# A minibinder against RecX: review of the interface

## The starting design

The target is the regulatory protein RecX from Alteromonadaceae, possibly a single domain of it, and the binder is a helical miniprotein of 93 residues. All structures and outcomes here are computed, so every statement about binding is a prediction from a modeled interface, not a measurement.

Target sequence: MKKVDLNMTDSDRKIIMDSITRMLSRREHAYAELIRKLQQKGFQTNAFVPVLEEYREAGIQSDARFAEMKVRAGAAKGQGPGRVKMDCQQWQVDEHLVEQAIQENEIDWFELALQVRAKKYGIERISDRELRYKQMRFLQYRGFYQDHIEYALSVTEE

Starting binder: MTISEKFKELEEEFKDDKEVSKNFKDLFKQYKDLMKEDEEDDVNINDLDMLMFELAMFIIDFNSKLSKSQAEKLIELLLMLFEFYSRLKKRQQ

The binder sits on a largely basic surface, mainly through helix 3 and the acidic loop before it. From the loop, D38 pairs with target R26, D42 pairs with target R27 and K37, and N44 hydrogen-bonds to target D87. Along helix 3, D47, D49, E54 and D61 form salt bridges with target K77, R83, R142 and K134, respectively. Among them, binder M50, F53 and M57 pack into a stretch that includes target F138 and Y141. The end of helix 4 adds hydrogen bonds to target R36 and Q90.

Mutations always refer to the binder, and each round builds on the best design so far.

## The acidic loop and its neighboring helices

Round 1. Given Q30→V + D47→E, the variant is expected to bind less well than the starting design. Q30, in helix 2, only grazes target R142, whereas D47 pairs with target K77 and hydrogen-bonds to target Q79. Glutamate keeps the charge but reaches farther, which may spoil that fit. The variant has no reliable pose, however, and either mutation could be responsible.

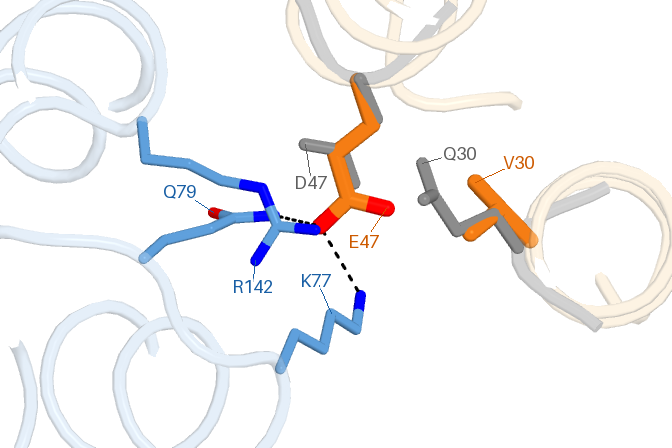
D47→E and Q30→V with target K77, Q79 and R142; in close-ups, old side chains are gray, new ones orange and target residues blue. In every panel, a dashed line is a polar contact in that particular model; the description keeps to bonds found in a majority of the models.

Round 2. The binder bearing N44→D + D61→E is predicted to hold the target far more weakly than the starting design, and finds no convincing placement. Aspartate at 44 replaces a hydrogen-bond donor with a negative charge beside target D87, a plausible source of repulsion. The other mutation lengthens the acid that pairs with target K134.

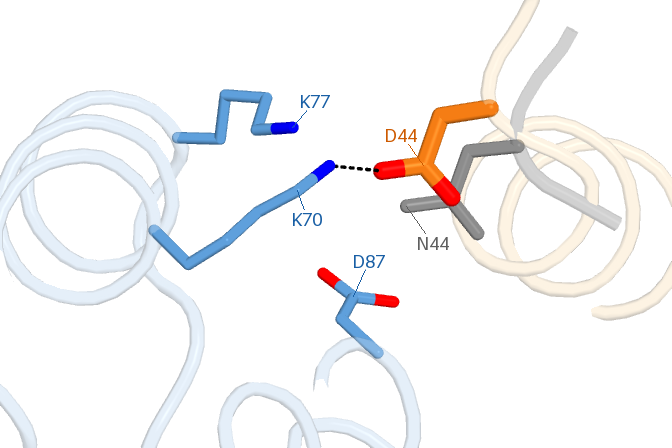
N44→D with target K70, K77 and D87.

Round 3. After D41→E + N44→T, the predicted affinity is lower. Loop residue D41 makes only glancing contact with target R36 and Q40. Threonine at 44 is neutral, but may be too short to reach target D87 as asparagine does. With two mutations and an uncertain pose, this remains an inference.

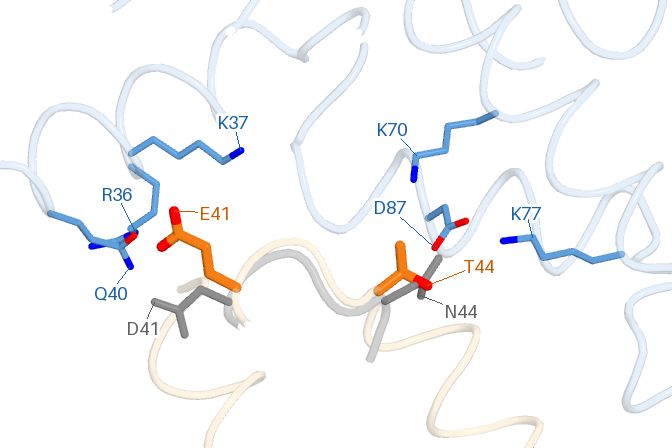
D41→E and N44→T with target R36, K37, Q40, K70, K77 and D87.

Round 4. When S69→E is modeled, the complex is about as stable as before. Neither residue at this helix 4 position makes steady contact with the target. Binder D49 picks up packing against target Y141 without a clear benefit, and the mutation is not kept.

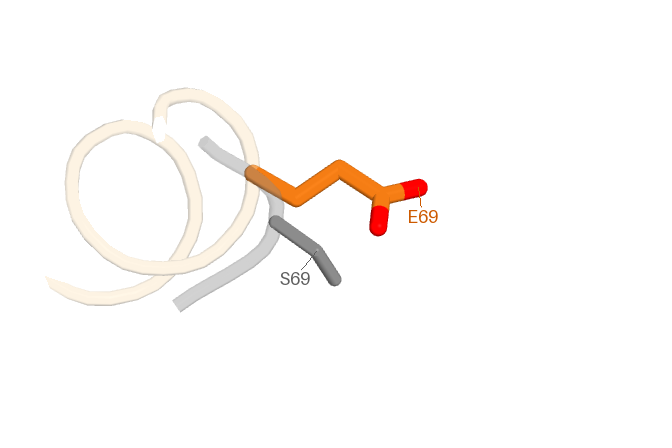
S69→E, with no target residue near enough to draw.

Round 5. Given D42→R, the variant is expected to fall far short of the starting design in binding. D42 bridges target R27 and K37, despite lying near target E33. Arginine puts a positive charge against both basic partners, which probably explains why no dependable pose emerges.

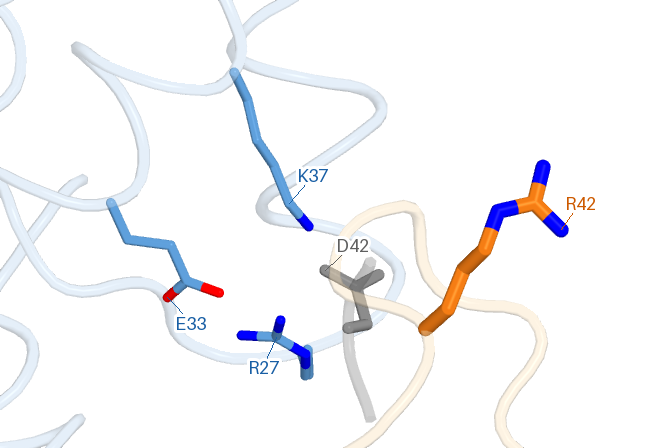
D42→R with target R27, E33 and K37.

Round 6. The binder bearing N46→R is predicted to bind much less well than the starting design. Early in helix 3, N46 packs against target M86 and hydrogen-bonds to target D87, with a backbone-mediated bond to target R83. Arginine could in principle pair with D87, but the model cannot place this variant reliably. Its bulk, or its charge near R83, may be the obstacle.

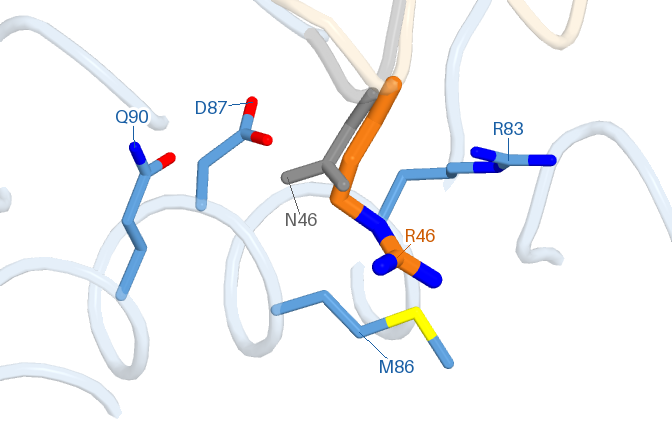
N46→R with target R83, M86, D87 and Q90.

Round 7. After K29→S + L74→A, the computed affinity is essentially unchanged. These positions, in helices 2 and 4, have no lasting target contact before or after. A new salt bridge from binder E39 to target K41 brings no evident gain, and neither mutation is retained.

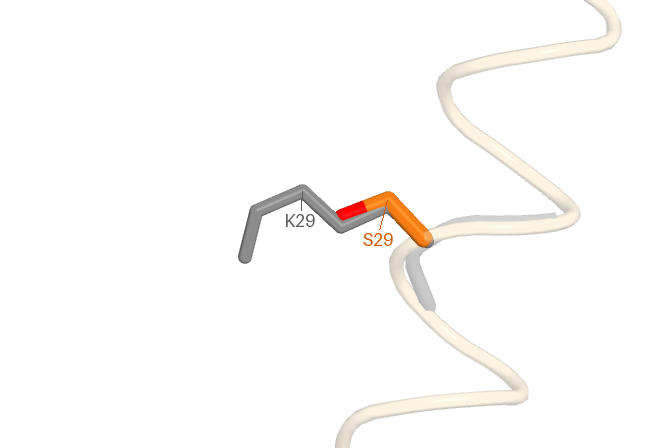
K29→S, with no target residue within drawing range.

Round 8. When E37→D + D49→S is modeled, the complex is strongly destabilized and its arrangement becomes uncertain. Binder E37, in the loop, has no steady partner, while D49 pairs with target R83 and hydrogen-bonds to target Y141. Serine lacks the charge for that salt bridge, making it the likelier cause.

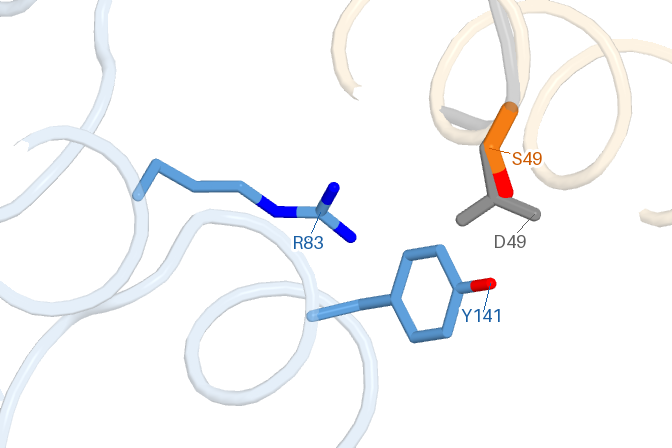
D49→S with target R83 and Y141, the variant laid onto the earlier design's pose.

Round 9. Given N23→E + D42→N, the variant is expected to bind far more weakly than the starting design, again without a trustworthy pose. N23, in helix 2, only brushes target K120. Asparagine at 42 keeps the shape of aspartate but cannot form salt bridges with target R27 and K37. Together with round 5, this suggests that the negative charge matters, although N23→E may contribute.

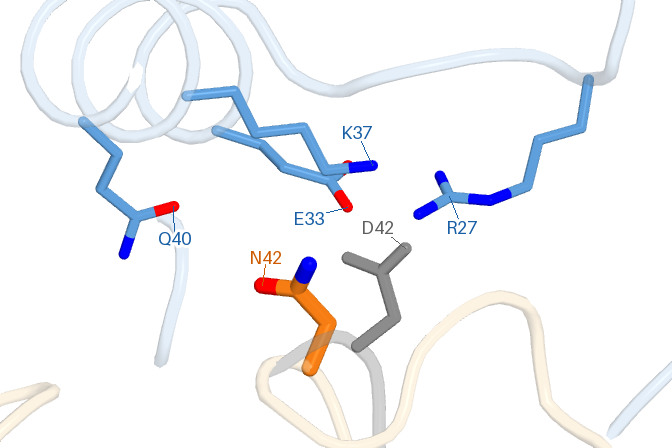
D42→N with target R27, E33, K37 and Q40.

## The edges of the interface

Round 10. The binder bearing D61→E + R91→L is predicted to bind far better than the starting design. E61 preserves the salt bridge to target K134. In helix 4, binder R91 has a backbone hydrogen bond to target R36, while its leucine replacement only lightly touches target R36 and Q40. Removing a positive charge near R36 may ease repulsion, but the credit cannot be divided. Since E61 is tolerated here, N44→D looks the likelier problem in round 2. Both mutations are carried forward.

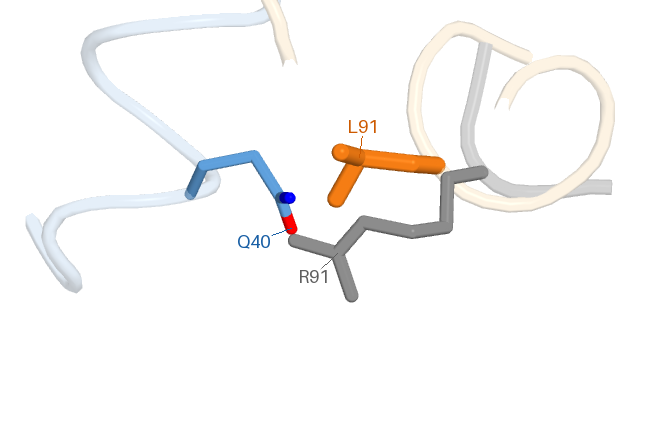
R91→L with target Q40.

Round 11. After A56→G, the predicted affinity is higher than that of the round 10 design. This helix 3 position has no steady target contact with either residue, and glycine usually weakens helices. Binder D41 gains packing against target K37, but the contacts do not really explain the result. G56 joins the best design so far.

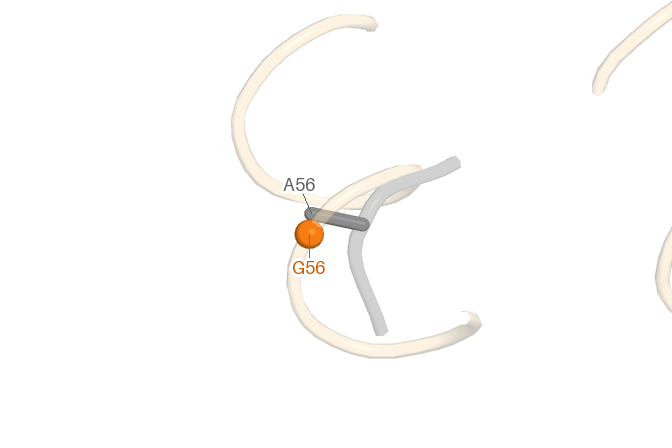
A56→G, with no target residue close enough to show.

Round 12. When K22→R is modeled, the complex is about as stable as with the best design so far. In helix 2, lysine skims target K119, and arginine skims both K119 and K120 with the same charge. The packing of binder D41 on target K37 disappears. K22 stays.

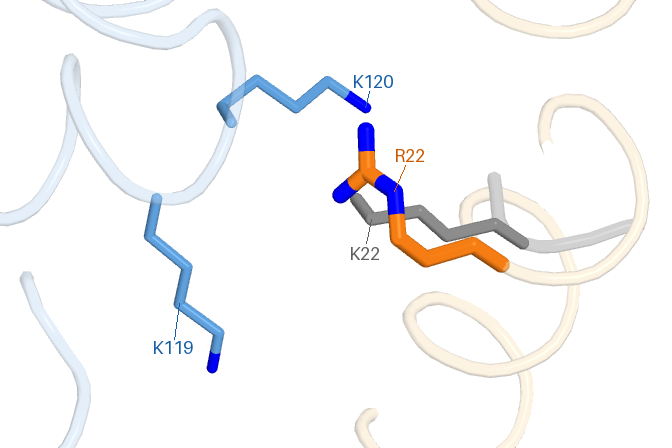
K22→R with target K119 and K120.

## The binding face of helix 3

Round 13. Given I45→V + E54→P, the variant is expected to bind far less well than the best design so far. I45 has only marginal contact with target Q90, but E54 packs against target F138 and pairs with target R142. Proline removes that charge and tends to break a helix, which may be why no credible pose is found.

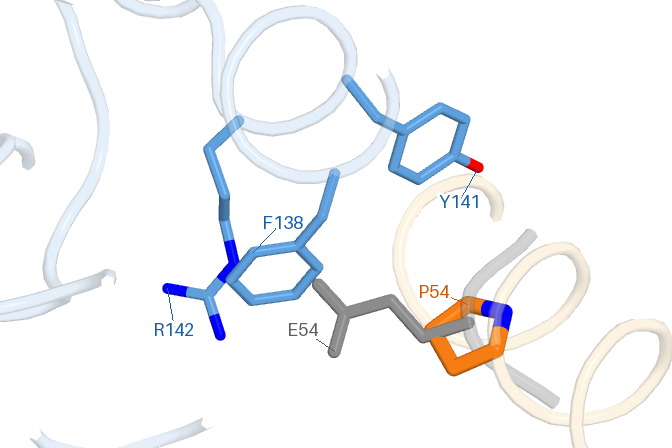
E54→P with target F138, Y141 and R142.

Round 14. The binder bearing M50→E + F53→V is predicted to hold the target far more weakly than the best design so far. M50 packs against target Q79, R83 and R142, and F53 against target Y141. The variant docks differently, with E50 pairing with target K14 and V53 resting on target D18 and T21. The original site seems to need nonpolar bulk here, despite its arginines.

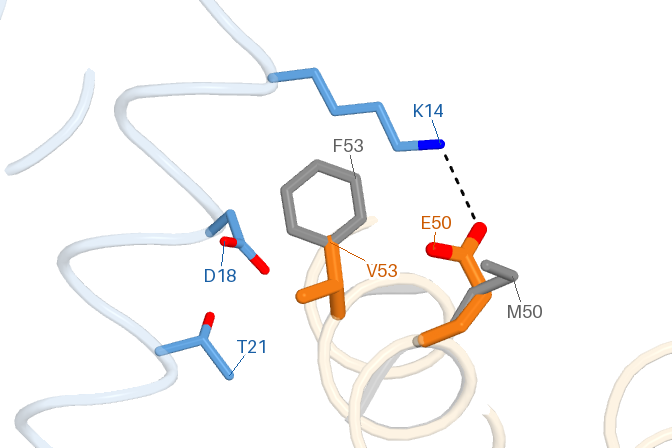
M50→E and F53→V with target K14, D18 and T21, the old binder laid onto the new pose.

Round 15. After M50→L + I60→D, the predicted affinity is higher. L50 keeps methionine's three partners and adds target Y141, while binder D49 loses packing on that ring. Binder Q93 gains a backbone hydrogen bond to target R36. Position 60 has no steady contact either way, though an acid may suit the basic surface at a distance. Leucine's fit is an appealing explanation, but neither mutation is tested alone. Both are carried forward.

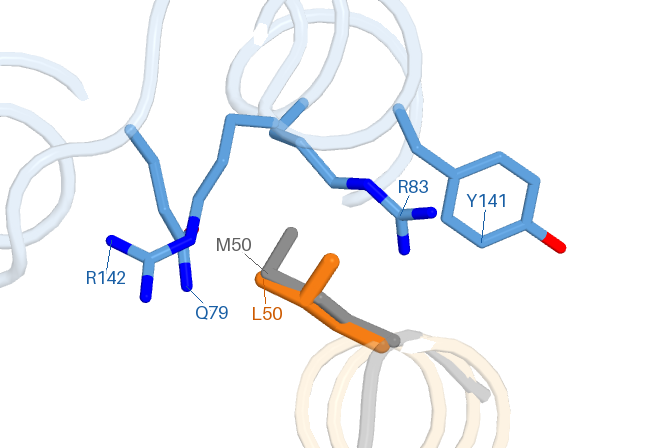
M50→L with target Q79, R83, Y141 and R142.

Round 16. When D47→L + F53→H is modeled, the complex is much less stable than with the best design so far. L47 gives up the salt bridge to target K77 and the hydrogen bond to target Q79, while H53 still packs on target Y141. The loop's contacts also shift: binder D42 loses both salt bridges, binder D41 takes over target R27, and binder E40 pairs with target K41. Losing the acid at 47 is the more apparent cause, though histidine may add to it.

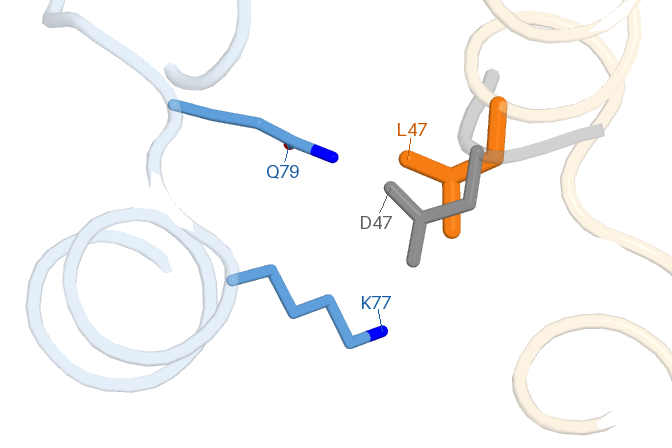
D47→L with target K77 and Q79.

Round 17. Given D41→P + L50→F, the variant is expected to fall far short of the best design so far in binding. P41 loses aspartate's light contact with target K37 and Q40. F50 retains target R83, Y141 and R142, but trades Q79 for F138. Hydrogen bonds from binder N23 to target K120 and from binder K90 to target R36 also vanish. A stiffer loop or an oversized ring could each be responsible.

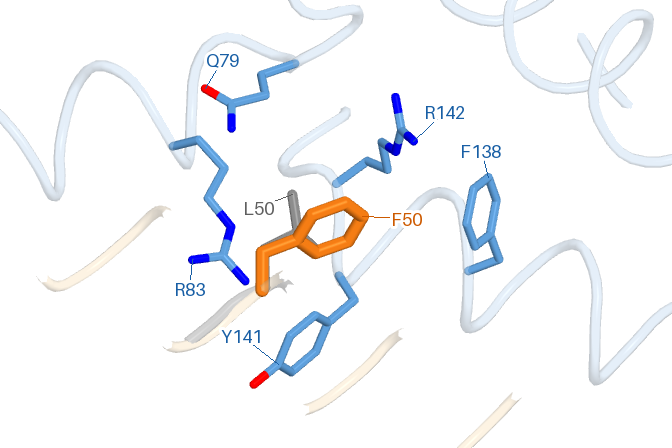
L50→F with target Q79, R83, F138, Y141 and R142.

## What the target asks of a binder

The best design overall comes from round 15 and carries M50→L + A56→G + I60→D + D61→E + R91→L. It is predicted to bind far better than the start, with a confidently modeled interface.

Final binder: MTISEKFKELEEEFKDDKEVSKNFKDLFKQYKDLMKEDEEDDVNINDLDLLMFELGMFIDEFNSKLSKSQAEKLIELLLMLFEFYSRLKKLQQ

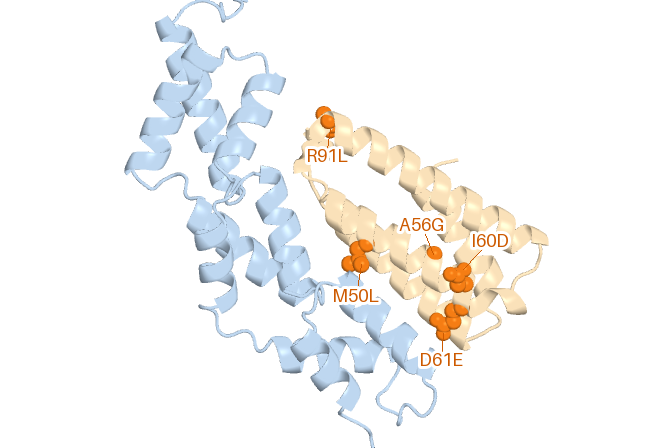
The final complex, with the target pale blue, the binder pale orange and side chains that differ from the start as orange spheres.

The predictions favor acids at binder positions 42, 47, 49 and 54, facing target R27 and K37, K77, R83, and R142, respectively. They favor asparagines at 44 and 46, both hydrogen-bonding to target D87. The evidence is most direct at 42 and 46, where single mutations were tested.

At the center, the models favor a medium-sized aliphatic residue at binder 50, with F53 against target Y141 and M57 against target F138. At the C-terminus, binder K90, L91 and Q93 make backbone hydrogen bonds to target R36, and binder Q92 meets target Q90 and W91. L91 and E61 help as a pair, although the salt bridge from E61 to target K134 is not among the final design's contacts. G56 helps for no clear structural reason.

The predictions argue against arginine at binder 42 or 46. More tentatively, because the mutations came in pairs, they argue against neutralizing the anchoring acids, lengthening D47, replacing N44, putting an acid or a large ring at 50, shrinking F53, or placing proline at 41 or 54. A basic target does not reward acids everywhere: the models prefer them where a basic partner waits, with neutral amides at target D87 and nonpolar packing around target Y141.